# Reading a nanobody interface on a DUF2007 protein, variant by variant

The most distinctive residue of this site is a helical tyrosine that nestles against the nanobody's framework, on the face that would pair with a light chain in a conventional antibody. It belongs to the target, a DUF2007 domain-containing protein from Bacteroidota.

Target sequence: MNADLVHVYSAGKTYLAELIRQMLADHEIPSFIVNKQDSVYMFGDIELFVHRDHVIRAKKLIREFEEH

Starting nanobody (VHH): QVQLVESGGGLVQPGGSLRLSCAASGFTFSDYVFNWVRQPPGKGLEWVSAITTRGRSTYYADSVEGRFTIIRDNDKKMVYLQMTSLKTEDTAVYYCARVYFDRGSSTIYGEDPEGQGTQVTVSS

Predicted structure:
Amino acid sequence: MNADLVHVYSAGKTYLAELIRQMLADHEIPSFIVNKQDSVYMFGDIELFVHRDHVIRAKKLIREFEEH
Amino acid sequence: QVQLVESGGGLVQPGGSLRLSCAASGFTFSDYVFNWVRQPPGKGLEWVSAITTRGRSTYYADSVEGRFTIIRDNDKKMVYLQMTSLKTEDTAVYYCARVYFDRGSSTIYGEDPEGQGTQVTVSS
Repeated sequence: MNADLVHVYSAGKTYLAELIRQMLADHEIPSFIVNKQDSVYMFGDIELFVHRDHVIRAKKLIREFEEH
Repeated sequence: QVQLVESGGGLVQPGGSLRLSCAASGFTFSDYVFNWVRQPPGKGLEWVSAITTRGRSTYYADSVEGRFTIIRDNDKKMVYLQMTSLKTEDTAVYYCARVYFDRGSSTIYGEDPEGQGTQVTVSS
């Protein structure tokens, strides 16, 4: 994984990761989805990463989305 | 008992319009963010749109932005999806679904669709 990319949130389903990615994109924060379920047995979470310059803002936006 | 009942689907021609409805009962409606998700023939679930608890923010997949509008009515416990300029690729079963968050694991969850869905077929 690129050292400048930082994990900010996880999703239990692919379509939920797309919701968060679109919310961040609407606030001009690019994000990247890494599907840990790419293994043969489909275990693990789907993880969202942003560039480290965006971590604090991305986490704040996700927290506000949860609360509102 | 939690229920989400989708309705309003049908057969329309490309360029047509439909309004989907989702009636909710059995839980505190205003506490939840809602999605519309869809399942095209032979494919998995695809996220379409979301609306926050008070409706102050709405979000759309790139493929539907500008054509679909999500609306909620907390007094009537309803979520709607107003669809216009429909395309053949919009053909799917549409479901509404609740979103919840697990703060302990920093993970967003949603139930698999809880209702039966409503079929939208866009065909010339």

Nothing here is measured: the structures are predictions, and each effect on binding is inferred from how a model rates the interface. Numbering is sequential along each chain and follows no antibody scheme.

That tyrosine is target Y15, and in the starting design binder V37, L45 and W47 surround it. The binder's CDR2 lies by target F65 and H68, while CDR3 runs along target Y9 through G12. Each variant is built on the running best, which at first is the starting design.

## 1. R54S

Binder R54, in CDR2, only grazes H68, the target's last residue. Shortening it to serine is predicted to be harmless but no help, so the running best stays.

S54 is just as marginal a neighbor of H68, and elsewhere binder F101 loses its packing against target Y9. The arginine's length and charge apparently matter little here.

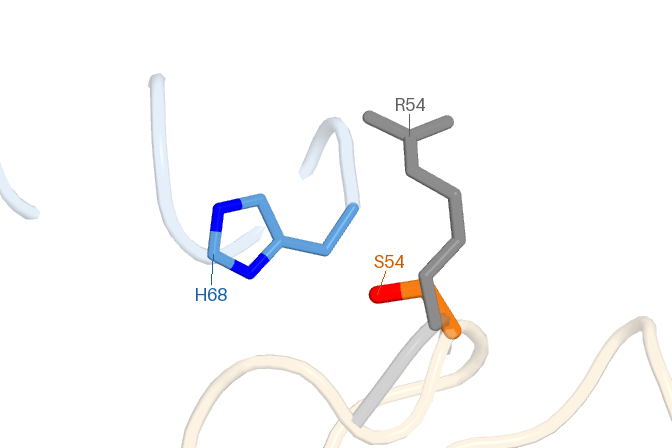
R54S beside target H68, with the old side chain in gray, the new one in orange and the target in blue. Dashes in these pictures mark polar contacts in a single prediction; some don't hold up in repeat predictions, and the text doesn't count them.

## 2. V99Y

Binder V99, near the base of CDR3, makes glancing contact with target L16 and L19. With tyrosine in its place, the variant ranks far worse.

No reliable bound structure emerges, so there are no new contacts to read. A plausible explanation is that the gap over these helical leucines is too shallow for an aromatic ring.

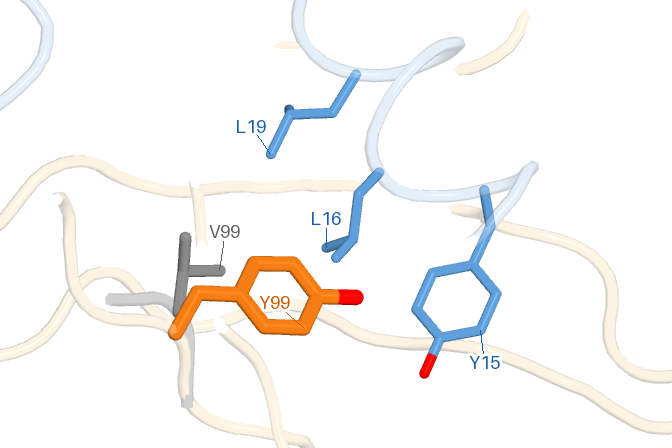
V99Y with target Y15, L16 and L19.

## 3. V99L

Leucine adds just one carbon to the same valine beside target L16 and L19, and keeps the position aliphatic. This too is expected to reduce affinity sharply.

The binding mode is again uncertain. Together with the tyrosine result, this suggests a tight limit on size, or a loop that relies on valine's branched shape. Light contact does not necessarily mean spare room.

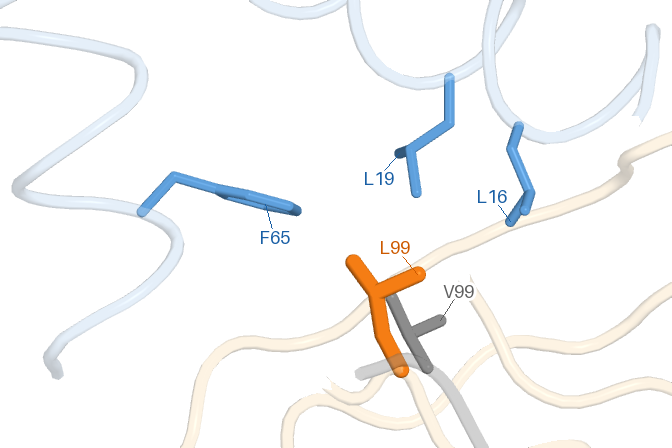
V99L with target L16, L19 and F65.

## 4. A50L

Binder A50, just before CDR2, rests its methyl group on target L19. Replacing it with leucine is predicted to be very harmful.

The nanobody can no longer be placed with confidence. Alanine probably fills the available space already, so a longer side chain would hold the binder away from the helix despite being hydrophobic.

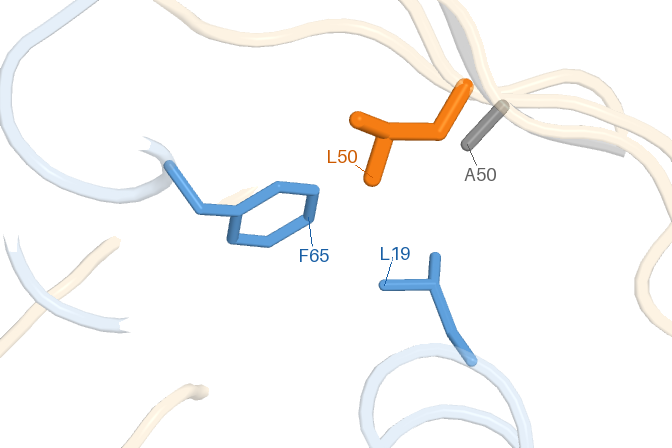
A50L with target L19 and F65.

## 5. T53N

In CDR2, binder T53 lies against target H68 and hydrogen bonds to its backbone through both main chain and side chain. The asparagine variant ranks worse.

Its pose is too uncertain to interpret. Asparagine can also form hydrogen bonds, but its amide may have the wrong reach or orientation for the end of the target chain.

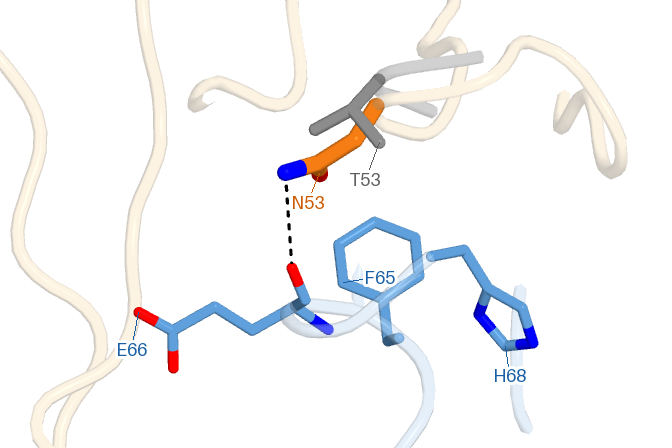
T53N with target F65, E66 and H68.

## 6. F101N

The ring of binder F101, in CDR3, sits against target Y9, F65 and E66. Exchanging it for asparagine is expected to reduce affinity.

The prediction offers no dependable complex. Presumably a small polar amide cannot replace the broad nonpolar surface that phenylalanine presents to the target's aromatic residues.

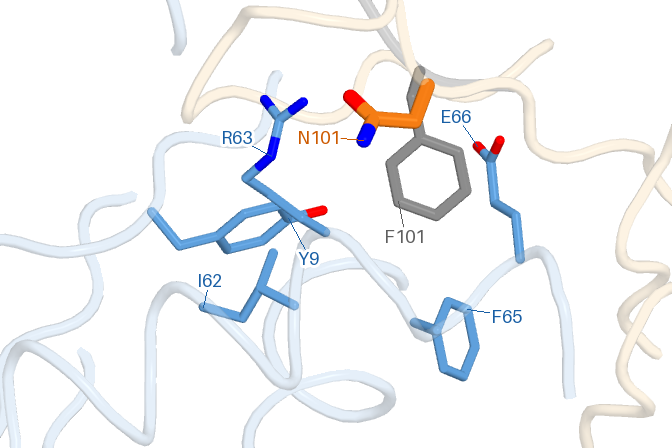
F101N with target Y9, I62, R63, F65 and E66.

## 7. F101Y

Tyrosine keeps the ring that binder F101 lays against target Y9, F65 and E66, and adds a hydroxyl. The substitution is predicted to be harmful.

With no trustworthy pose, the cause is a guess: the hydroxyl may crowd the site or be buried without a partner. Aromatic character alone does not seem to be enough.

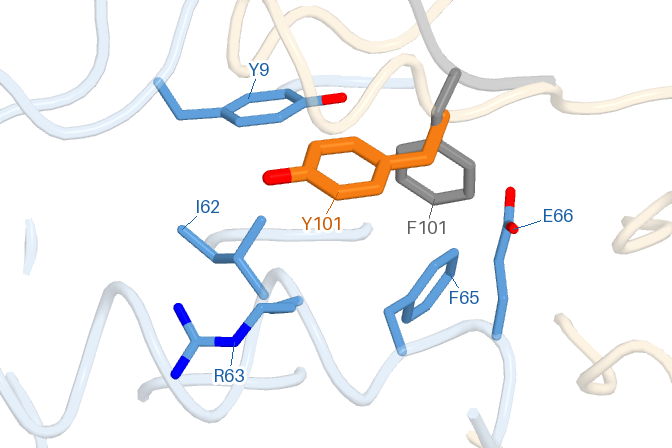
F101Y with target Y9, I62, R63, F65 and E66.

## 8. T52Y

Binder T52 is a compact CDR2 residue in contact with target F65. Putting tyrosine there gives a variant that ranks far worse.

Although aromatic rings can stack, no convincing bound arrangement appears. The loop probably sits so close to F65 that another ring has nowhere to go.

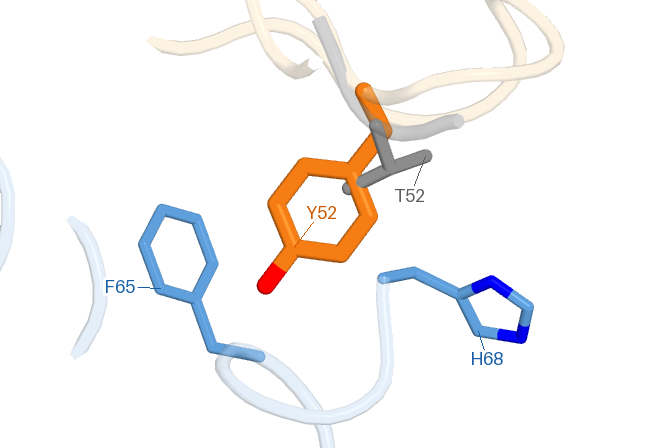
T52Y with target F65 and H68.

## 9. F101K

Lysine brings a positive charge to the spot where binder F101 meets target Y9, F65 and the acidic E66. Affinity is expected to fall.

The complex is poorly defined, leaving no evidence of a salt bridge. A flexible, charged chain is likely a poor stand-in for a flat ring on this partly aromatic surface.

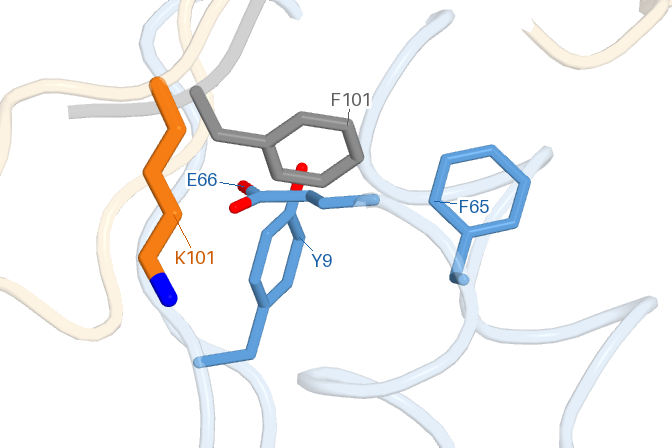
F101K with target Y9, F65 and E66.

## 10. E111M

Binder E111, late in CDR3, hydrogen bonds to target Y15 through its backbone. Methionine, similar in length but uncharged, is predicted to be very harmful, and the starting design remains the running best.

No reliable pose results, and a backbone contact does not explain such sensitivity to the side chain. The acid may support the loop's shape or complement target K13, which pairs with neighboring binder D112.

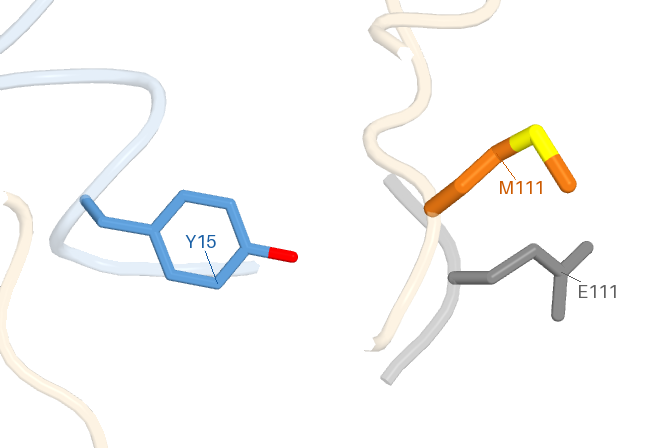
E111M with target Y15.

## 11. T53R

Arginine replaces binder T53, the threonine that touches target H68 and bonds to its backbone. This variant ranks better and becomes the running best.

R53 keeps the main-chain hydrogen bond with H68, while its side chain bonds to the backbone of target E66. Carbonyls exposed at the end of a helix suit a positive hydrogen bond donor. Arginine's reach and charge may therefore explain why it helps where asparagine does not.

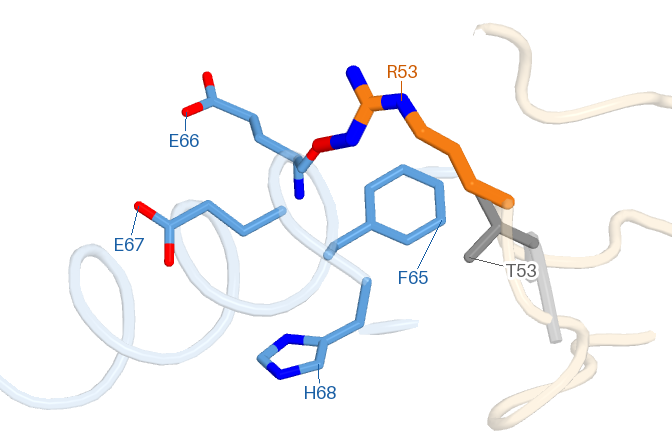
T53R with target F65, E66, E67 and H68.

## 12. Y109R

Binder Y109, in CDR3, only brushes target G12 and L16. Arginine here is expected to enhance affinity, and it joins T53R in the running best.

R109 forms a salt bridge with D45, in a target loop. The gain could come from that charge pair, from removing a bulky ring that does little at the interface, or from both.

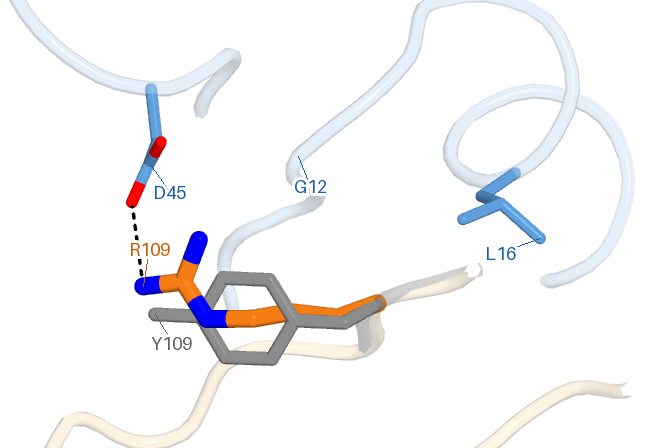
Y109R with target G12, L16 and D45.

## 13. R109N

Neutral asparagine now replaces binder R109, the partner of target D45. The variant ranks about the same, and the running best keeps arginine.

N109 has only faint contact with target G12, K13 and L16. The salt bridge is gone, as is a contact between binder T52 and target H68. Since this costs so little, the previous gain may owe more to losing tyrosine than to pairing charges.

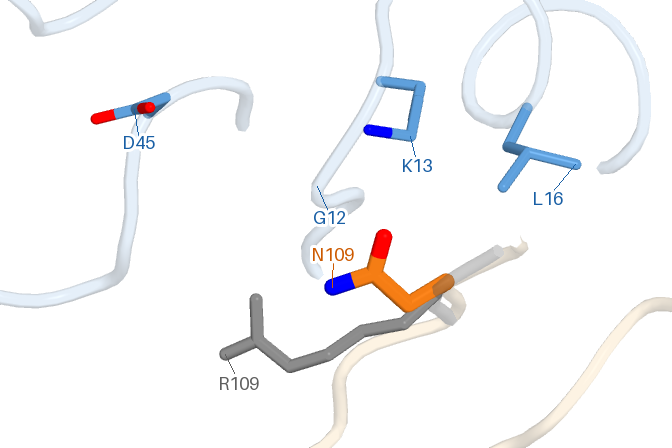
R109N with target G12, K13, L16 and D45.

## 14. S106R

Binder S106 lies where CDR3 follows a target strand, touching Y9 and pairing backbone to backbone with S10. Arginine is predicted to be helpful and is carried forward.

R106 keeps both interactions, though it brings its charge near the equally positive target K59. Elsewhere, binder Y59 gains contact with target L19, while packing is lost between binder V33 and target F65 and between binder F101 and target Y9. Binder R54 also loses a backbone hydrogen bond with target H68. These mixed changes do not clearly explain the improvement.

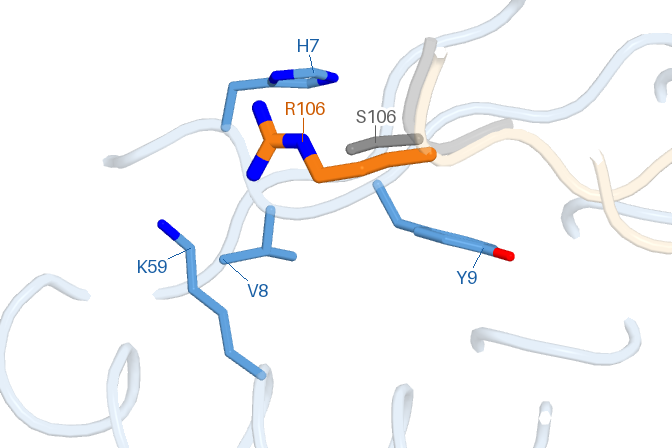
S106R with target H7, V8, Y9 and K59.

## 15. G104A+E111D

Two CDR3 substitutions arrive together. Binder G104 has no consistent contact with the target, and E111 bonds to target Y15 through its backbone. The pair is expected to enhance affinity, so both enter the running best.

A104 likewise finds no steady partner, and D111 retains the bond to Y15. Alanine might stiffen the loop, and aspartate preserves the charge that methionine removes. Neither is tested alone, so neither can be given the credit.

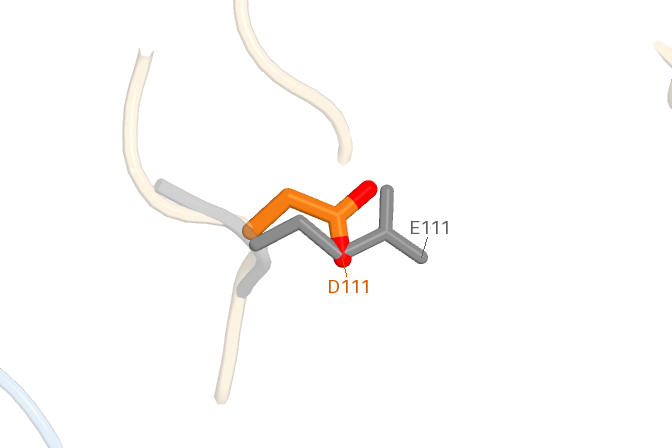
E111D, with no target residue close enough to be drawn.

## 16. Y59D

Binder Y59, on the strand after CDR2, covers target L19, M23 and F65. With aspartate there, the variant ranks far worse and is set aside.

The model finds no convincing way to seat it. The likely problem is twofold: the ring's packing disappears, and a charge that prefers water is left facing a hydrophobic patch.

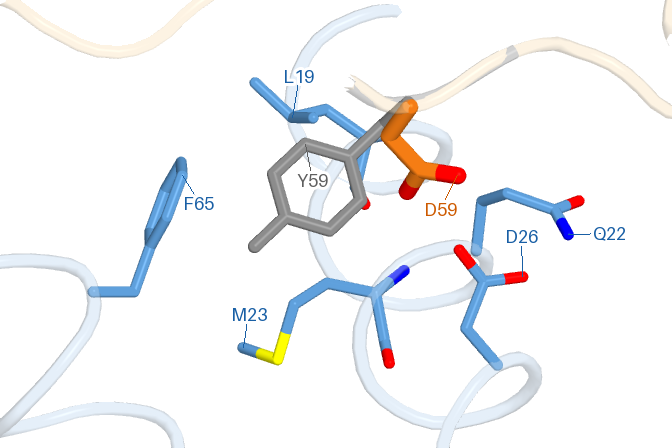
Y59D laid onto the earlier design's pose, with target L19, Q22, M23, D26 and F65.

## 17. F101S

In the running best, binder F101 leans on target F65 and E66. Cutting it back to serine is predicted to be harmful, so phenylalanine stays.

S101 hydrogen bonds to target Y9 and, through its backbone, to E66, while binder V33 and I108 pick up contact with target F65. However, binder Y59 leaves F65, R53 loses its bond to the E66 backbone, and D111 loses its bond to target Y15. The new polar contacts apparently cannot make up for the missing ring and the shifts that accompany its loss.

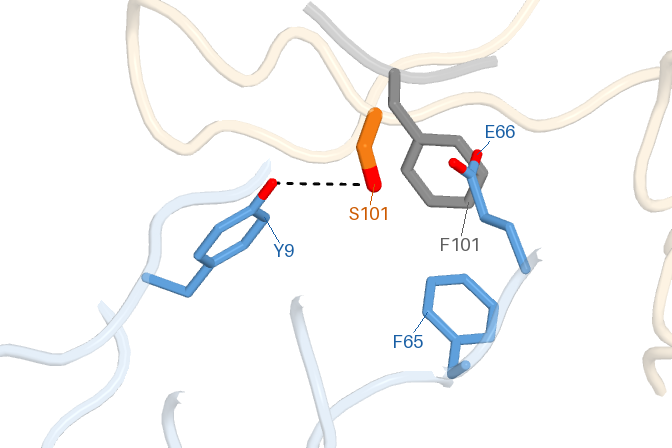
F101S with target Y9, F65 and E66.

## What this target wants from a binder

The best design overall is variant 15, which carries T53R+G104A+S106R+Y109R+E111D. It ranks far better than the start, and its interface is predicted with confidence.

Final sequence: QVQLVESGGGLVQPGGSLRLSCAASGFTFSDYVFNWVRQPPGKGLEWVSAITRRGRSTYYADSVEGRFTIIRDNDKKMVYLQMTSLKTEDTAVYYCARVYFDRASRTIRGDDPEGQGTQVTVSS

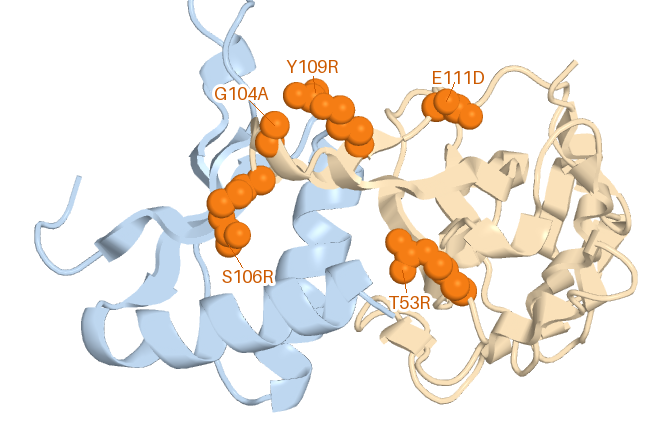
The whole final complex, with the target in pale blue, the binder in pale orange and the side chains that differ from the start as orange spheres.

The predictions favor a closely fitted hydrophobic center. Binder V37, L45 and W47 enclose target Y15, and binder I108 lies against target Y9, A11, L16, L19 and I20, although no variant tests these positions. Aromatic rings cover the area around target F65, with tyrosine at binder position 59 and phenylalanine, preferred over every alternative tried, at 101. The binder's A50, T52 and V99 appear to need to stay small.

Around that center, the favored design uses polar contacts. Binder positions 106 and 108 pair with the target backbone at S10 and G12, and binder R103 and D112 form salt bridges with target E66 and K13, respectively. Arginine is preferred at binder position 53, where it reaches the backbone at the target's C-terminus, and for less obvious reasons at 106. Position 109 accepts arginine or asparagine, and 111 appears to want an acid, with aspartate ranking best alongside alanine at 104.

The predictions argue against adding bulk at binder positions 50, 52 and 99, placing asparagine at 53, trading the acid at 111 for a nonpolar chain, and replacing the rings at 59 and 101 with polar or charged side chains.